Biochemist: The target is D,D-heptose 1,7-bisphosphate phosphatase: MKLIILDRDGVLNHDRDDFVKSADEWVPIEGSMDAVAFLKQADYTVVVATNQSGIGRHYFTMQDLNEMHEKLHRLAREAGGGIDGIWFCPHTDSARCHCRKPKPGMVEDILDRFNMSAEGVYMVGDSLRDLQAIAAVGGQPVLVLTGKGKKTLAAGGLPENTQVFDDLLAFAKHLNTQPAPQQDALCSG

The starting design is a 66-residue minibinder: MSEDDKEYEKAPFEHMGIMIIFEGHTYFYFPGADVLFQYSEEDPTEHKKVSNAAEVLAAHYDSKMQ

The predicted pose of the binder on its target:
């Protein structure tokens, strides 16, 4: 089984400084739904792991979150793809949970439920905490330059072997356009 | 009292959650509380606790392994 873990905000949809609080505020980044379709065509299981402290801060409700994620599922399906599950952490930092990225709790639960090791599992994010969450378990960090990605790249300190792409679509096309490449036989890259 | 014992006493929304779509229905699962909710398609403000959480999750998981 091939598995990709995506961040939501700044990867699939435009981020907001004042939180994405409703389906109306949830706006897909151009090309991101097509990217999900390319990943499904390449036979990936595609899941989301997202920090949603707006729940813990009481800025929006579980119904609001459901409506945002039903919109995500609908738009992904309309593009010819799909999302196989959405993990979310409702906590603020003060909760001291294990699931809020950069801690690996969501990634660990994803891997456990699919009975997979982290080896060869991509996680795509726009922030250092996304890259750290997957690196902590030995997976493959991928930085996209949408959302906060350019700021994240400029700040440095990325996990070793982080791959960088302009956006999710560029990454998805890279994976999908390599007919029988020797990545598994020689190296990733 | 251990942190694990305290987690059993928390409301479901204080745990990590998983949203899945299975057989056309939206579910929210909270592993820390071992609680599964199904949203009503007829009233999106309504949801109910599912009594067979382990069976729904197992069926969903198996469908992804095909």
């Amino acid at each position: 089984m091939k598995l990709i873990i995506l961040d939501r905000d700044g990867v699939l949809n435009h981020d907001r400084d004042d939180f994405v609080k409703s389906a109306d505020e949830w706006v897909p980044i151009e090309g991101s739904m097509d990217a999900v379709a390319f990943l499904k065509q390449a036979d990936y299981t595609v899941v989301v792991a997202t920090n949603q402290s707006g729940i813990g801060r009481h800025y929006f409700t579980m119904q609001d979150l459901n409506e945002m994620h039903e919109k995500l599922h609908r738009l992904a399906r309309e593009a010819g793809g799909g999302i196989d599950g959405i993990w979310f952490c409702p906590h603020t930092d003060s909760a001291r949970c294990h699931c809020r990225k950069p801690k690996p709790g969501m990634v660990e639960d994803i891997l456990d439920r699919f009975n997979m090791s982290a080896e060869g599992v991509y996680m795509v994010g726009d922030s250092l905490r996304d890259l750290q969450a997957i690196a902590a378990v030995g997976g493959q960090p991928v930085l996209v330059l949408t959302g906060k990605g350019k700021k994240t790249l400029a700040a440095g300190g990325l996990p070793e072997n982080t791959q960088v792409f302009d956006d999710l679509l560029a990454f998805a096309k890279h994976l999908n356009t390599q007919p029988a490449p020797q990545q598994d036989a020689l190296c990733s890259g | 009292m251990s942190e694990d014992d305290k987690e059993y006493e928390k409301a479901p929304f204080e745990h990590m959650g998983i949203m899945i779509i299975f057989e056309g229905h939206t579910y929210f699962y909270f592993p820390g509380a071992d609680v599964l909710f199904q949203y009503s398609e007829e009233d999106p403000t309504e949801h109910k606790k599912v009594s067979n959480a382990a069976e729904v999750l197992a069926a969903h998981y198996d469908s992804k392994m095909q």

How does it sit?

Structural biologist: Every structure and effect on binding here is computed rather than measured. The binder's first strand pairs with a target strand, Gly17 and Met19 making backbone hydrogen bonds to target Phe88 and Ile86. Binder Phe30 rests on that same Phe88, and binder Ile18 lies against target Trp87 and Arg113.

Biochemist: Is the predicted effect of the binder substitution Tyr29Leu on affinity positive, negative, or null?

Structural biologist: Null. Tyr29, on the second strand, leans on target Arg113, which leucine hardly reaches. Binder Pro12 replaces Phe13 against target Met62, Phe13 moves to target Gly56 and His58, and binder Glu14 loses its hydrogen bond to target His91. The starting design remains the parent sequence.

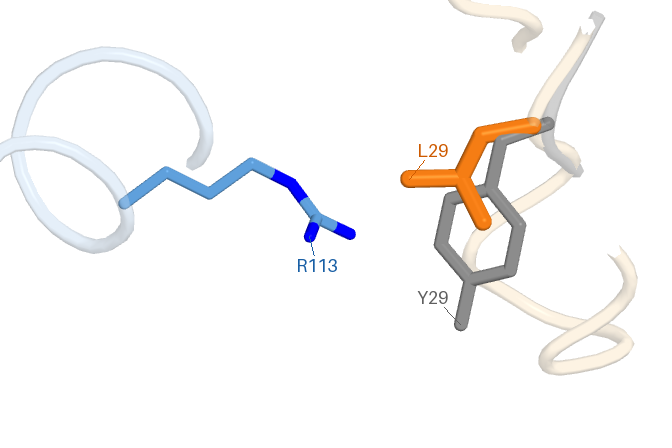
Tyr29Leu beside target Arg113, with the old side chain gray, the new one orange and target residues blue. In every panel, a dashed line is a polar contact in that particular model; some don't hold up in repeat predictions, and the text doesn't count them.

Biochemist: Rate Gly17Trp as a modification to binding.

Structural biologist: Harmful, the prediction says. Gly17 pairs with target Phe88, whereas this mutant cannot be placed reliably. A bulky indole presumably fits poorly where the strands meet.

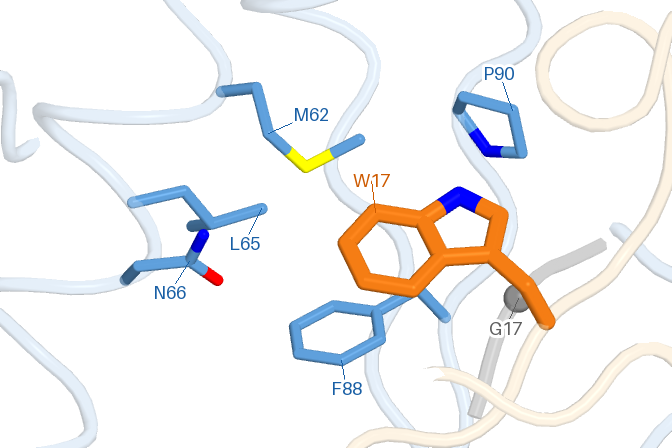
Gly17Trp with target Met62, Leu65, Asn66, Phe88 and Pro90.

Biochemist: In the model, does Gly17Glu tighten or loosen the complex?

Structural biologist: It loosens it greatly. No dependable pose emerges to show whether the pairing with target Phe88 survives. Burying a charge beside that ring would plausibly be costly.

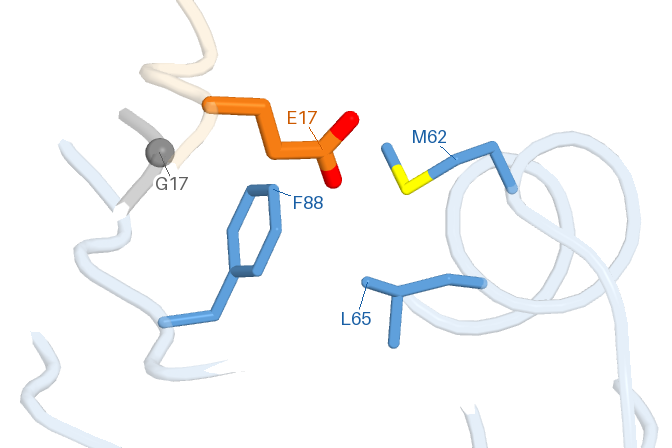
Gly17Glu laid onto the parent sequence's pose, with target Met62, Leu65 and Phe88.

Biochemist: Briefly: Phe30Asn and predicted binding?

Structural biologist: Impairs it. Phe30, on the second strand, meets the ring of target Phe88. With asparagine the binder's placement is uncertain, perhaps because a small polar amide cannot replace aromatic packing.

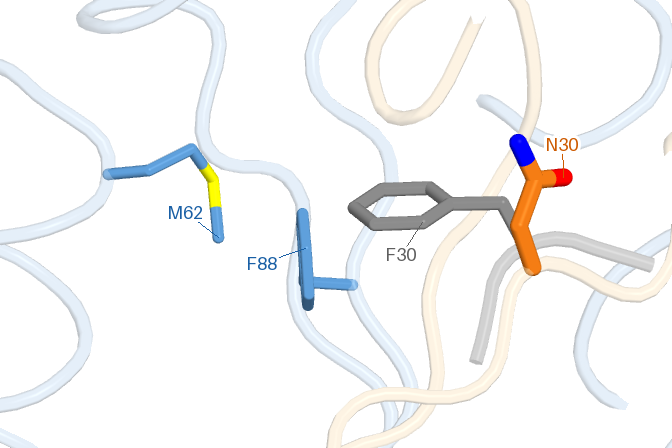
Phe30Asn with target Met62 and Phe88.

Biochemist: Is the computed effect of Phe30Gln positive, negative, or null?

Structural biologist: Negative. Glutamine is longer than asparagine, but it too leaves the pose unsettled. That suggests target Phe88 needs a nonpolar partner, and extra reach is not enough.

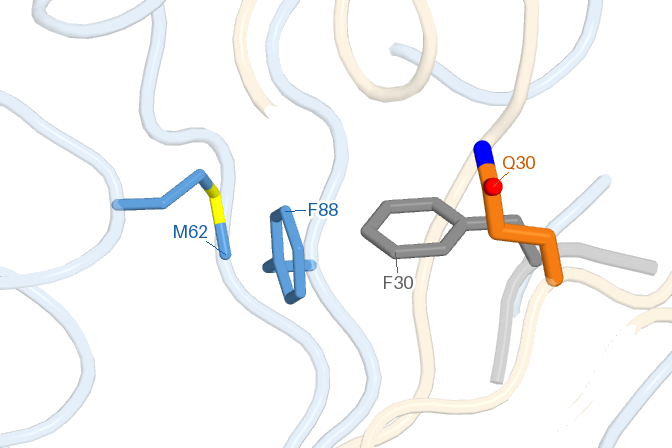
Phe30Gln with target Met62 and Phe88.

Biochemist: How would you rate Pro12Ala?

Structural biologist: Strongly beneficial to predicted binding, and this mutant becomes the parent sequence. Pro12, in the first helix, has no consistent target contact. Alanine settles against target Met62, as does binder Tyr8, while Phe13 leaves it for target Gly56 and His58. Proline lacks the amide hydrogen a helix uses, so replacing it may let this helix seat better.

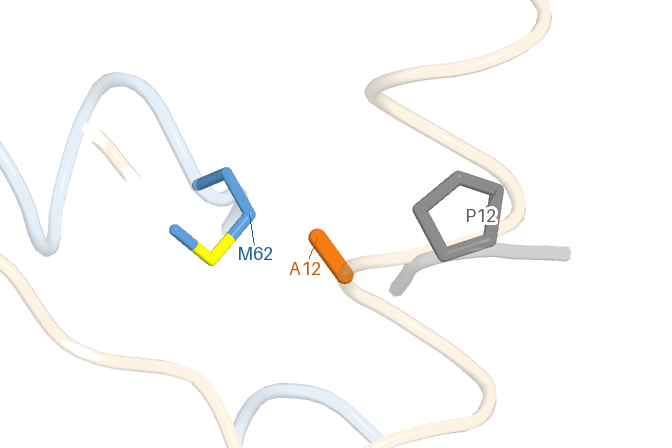
Pro12Ala with target Met62, the old binder laid onto the new pose.

Biochemist: Does Tyr39Gln tighten or loosen the modelled complex?

Structural biologist: It tightens it, and the substitution is carried forward. Tyr39, on the third strand, touches and hydrogen-bonds to target Asn66. Glutamine bonds to target Glu70 instead, and binder Thr45 gains contact with target Gln63. A slimmer, flexible amide may suit this polar helix face better.

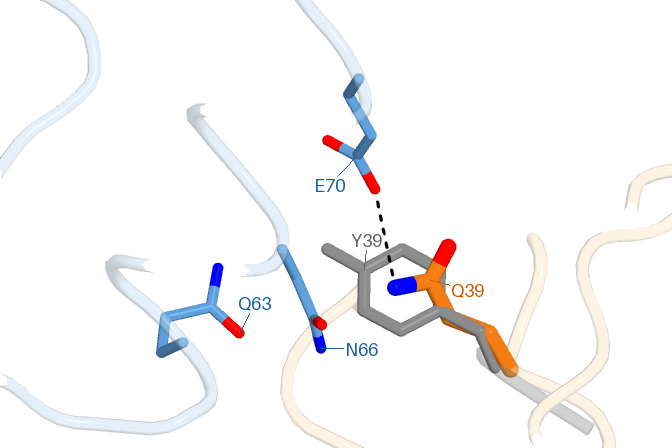
Tyr39Gln with target Gln63, Asn66 and Glu70.

Biochemist: Briefly: Ala12Met and binding?

Structural biologist: No predicted effect, so alanine stays. Methionine keeps the contact with target Met62 and extends to target Phe88, while binder Glu9 replaces Tyr8 against Met62. Since both side chains serve, the earlier gain probably owes more to removing proline than to alanine itself.

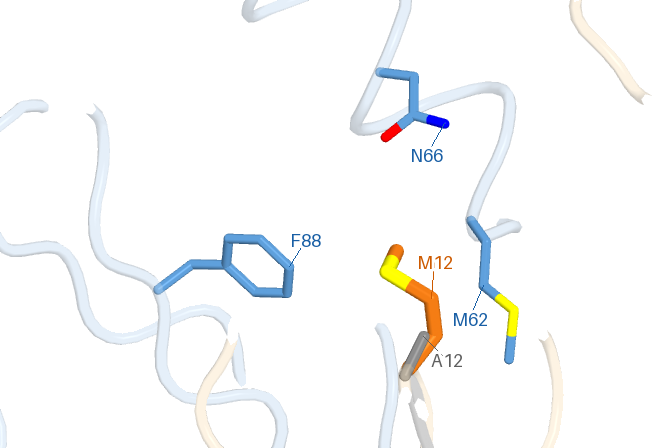
Ala12Met with target Met62, Asn66 and Phe88.

Biochemist: Is Phe13Glu positive, negative, or null for expected affinity?

Structural biologist: Null, and it is not kept. From the first helix, Phe13 covers target Ile55, Gly56 and His58. Glutamate only grazes target Ile55, His58, Pro90 and His91, so the ring's packing appears dispensable.

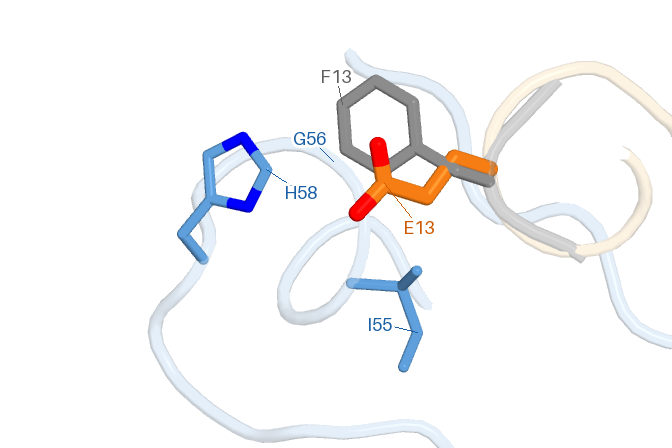
Phe13Glu with target Ile55, Gly56 and His58.

Biochemist: Rate Met65Leu for predicted binding.

Structural biologist: Neutral, most likely, so the parent sequence stands. Met65, in the binder's tail, lies against target Met1 and Phe114, whereas leucine meets target Cys187. A mobile chain end may trade one nonpolar contact for another cheaply.

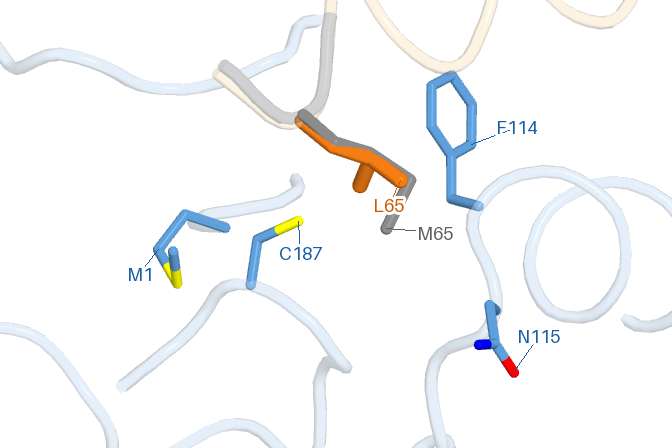
Met65Leu with target Met1, Phe114, Asn115 and Cys187.

Biochemist: Does Ile21Glu tighten or loosen the complex?

Structural biologist: Neither; modelled binding is about the same, and isoleucine stays. Both residues reach from the first strand to target His73, and glutamate adds a salt bridge to target Arg77. The cost of stripping water from the charges may cancel their attraction.

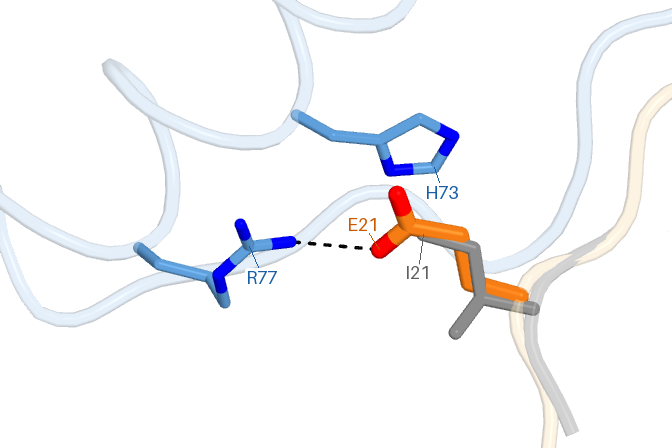
Ile21Glu with target His73 and Arg77.

Biochemist: Briefly: Gly17Leu and computed binding?

Structural biologist: Impairs it severely. Leucine keeps glycine's backbone bond to target Phe88 and adds packing against target Met62 and Phe88, while binder Phe13 loses target Gly56. Those contacts don't explain so large a drop. With tryptophan and glutamate also faring poorly, I infer that a sizeable side chain here strains the fit.

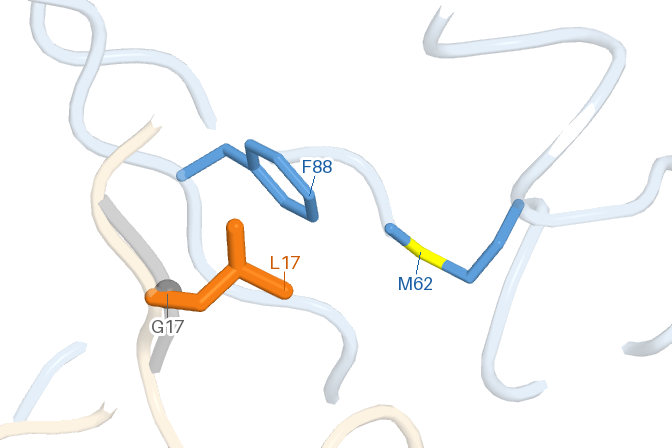
Gly17Leu with target Met62 and Phe88.

Biochemist: Is the predicted effect of Tyr29His positive, negative, or null?

Structural biologist: Positive, and it joins the parent sequence. Histidine only brushes target Arg113, where tyrosine rests against it, and binder Met16 gains contact with target Trp87. Leucine also eases off Arg113 without benefit, though in an earlier parent sequence. A compact polar ring may suit the spot, but the contacts leave the cause open.

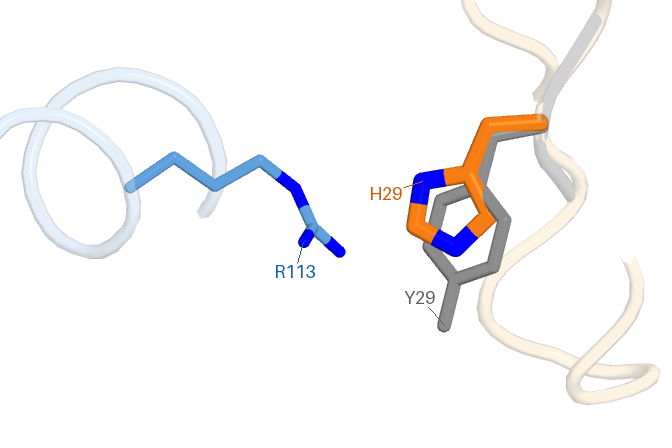
Tyr29His with target Arg113.

Biochemist: How does Met65Gln rate?

Structural biologist: Neutral in the prediction, so methionine remains. Glutamine gives up packing against target Met1 and Phe114 for a hydrogen bond to the latter's backbone. This tail position seems to accept polar and nonpolar residues alike.

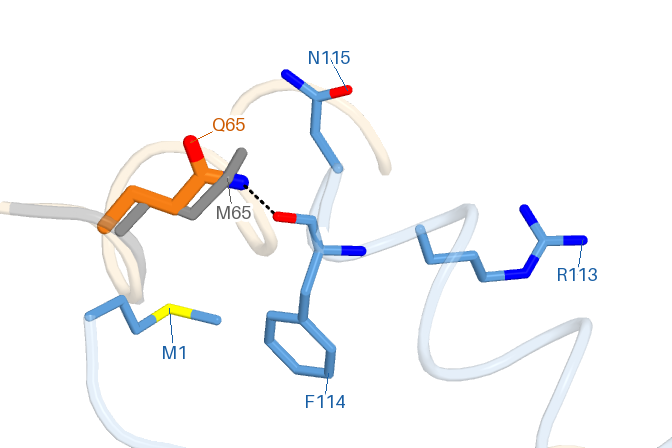
Met65Gln with target Met1, Arg113, Phe114 and Asn115.

Biochemist: In the model, does Ile18Leu tighten or loosen the complex?

Structural biologist: It loosens it. Leucine retains isoleucine's contacts with target Trp87 and Arg113 and adds target Gly85, while binder Met65 loses target Phe114. The tail's tolerance makes that loss a weak explanation. More plausibly, beta-branched isoleucine better holds the pairing strand in shape.

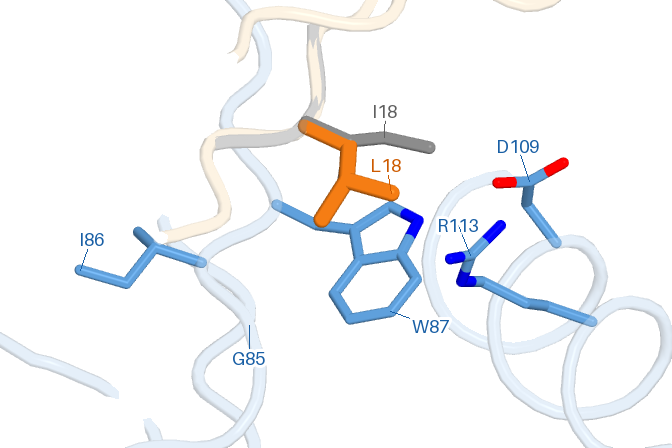
Ile18Leu with target Gly85, Ile86, Trp87, Asp109 and Arg113.

Biochemist: Which design comes out best overall?

Structural biologist: Pro12Ala + Tyr29His + Tyr39Gln, predicted to bind far better than the start: MSEDDKEYEKAAFEHMGIMIIFEGHTYFHFPGADVLFQQSEEDPTEHKKVSNAAEVLAAHYDSKMQ

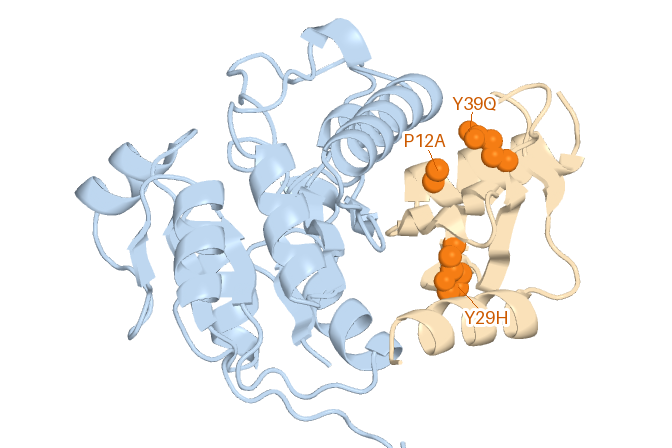
The final complex, with the target pale blue, the binder pale orange and the side chains changed by Pro12Ala + Tyr29His + Tyr39Gln as orange spheres.

Biochemist: So what does this target want from a binder?

Structural biologist: The predictions favor a strand paired with target Ile86 and Phe88, with glycine at binder position 17, isoleucine at 18 and the aromatic Phe30 alongside. Around that core, they favor a helix-friendly alanine or methionine at 12 against target Met62, glutamine at 39 bonding to target Glu70, and histidine at 29 near target Arg113. Binder positions 13, 21 and 65 tolerate the replacements tried, and extra contacts alone promise no gain. The things to avoid in the binder are bulk or charge at 17, polar amides at 30, leucine at 18 and proline at 12.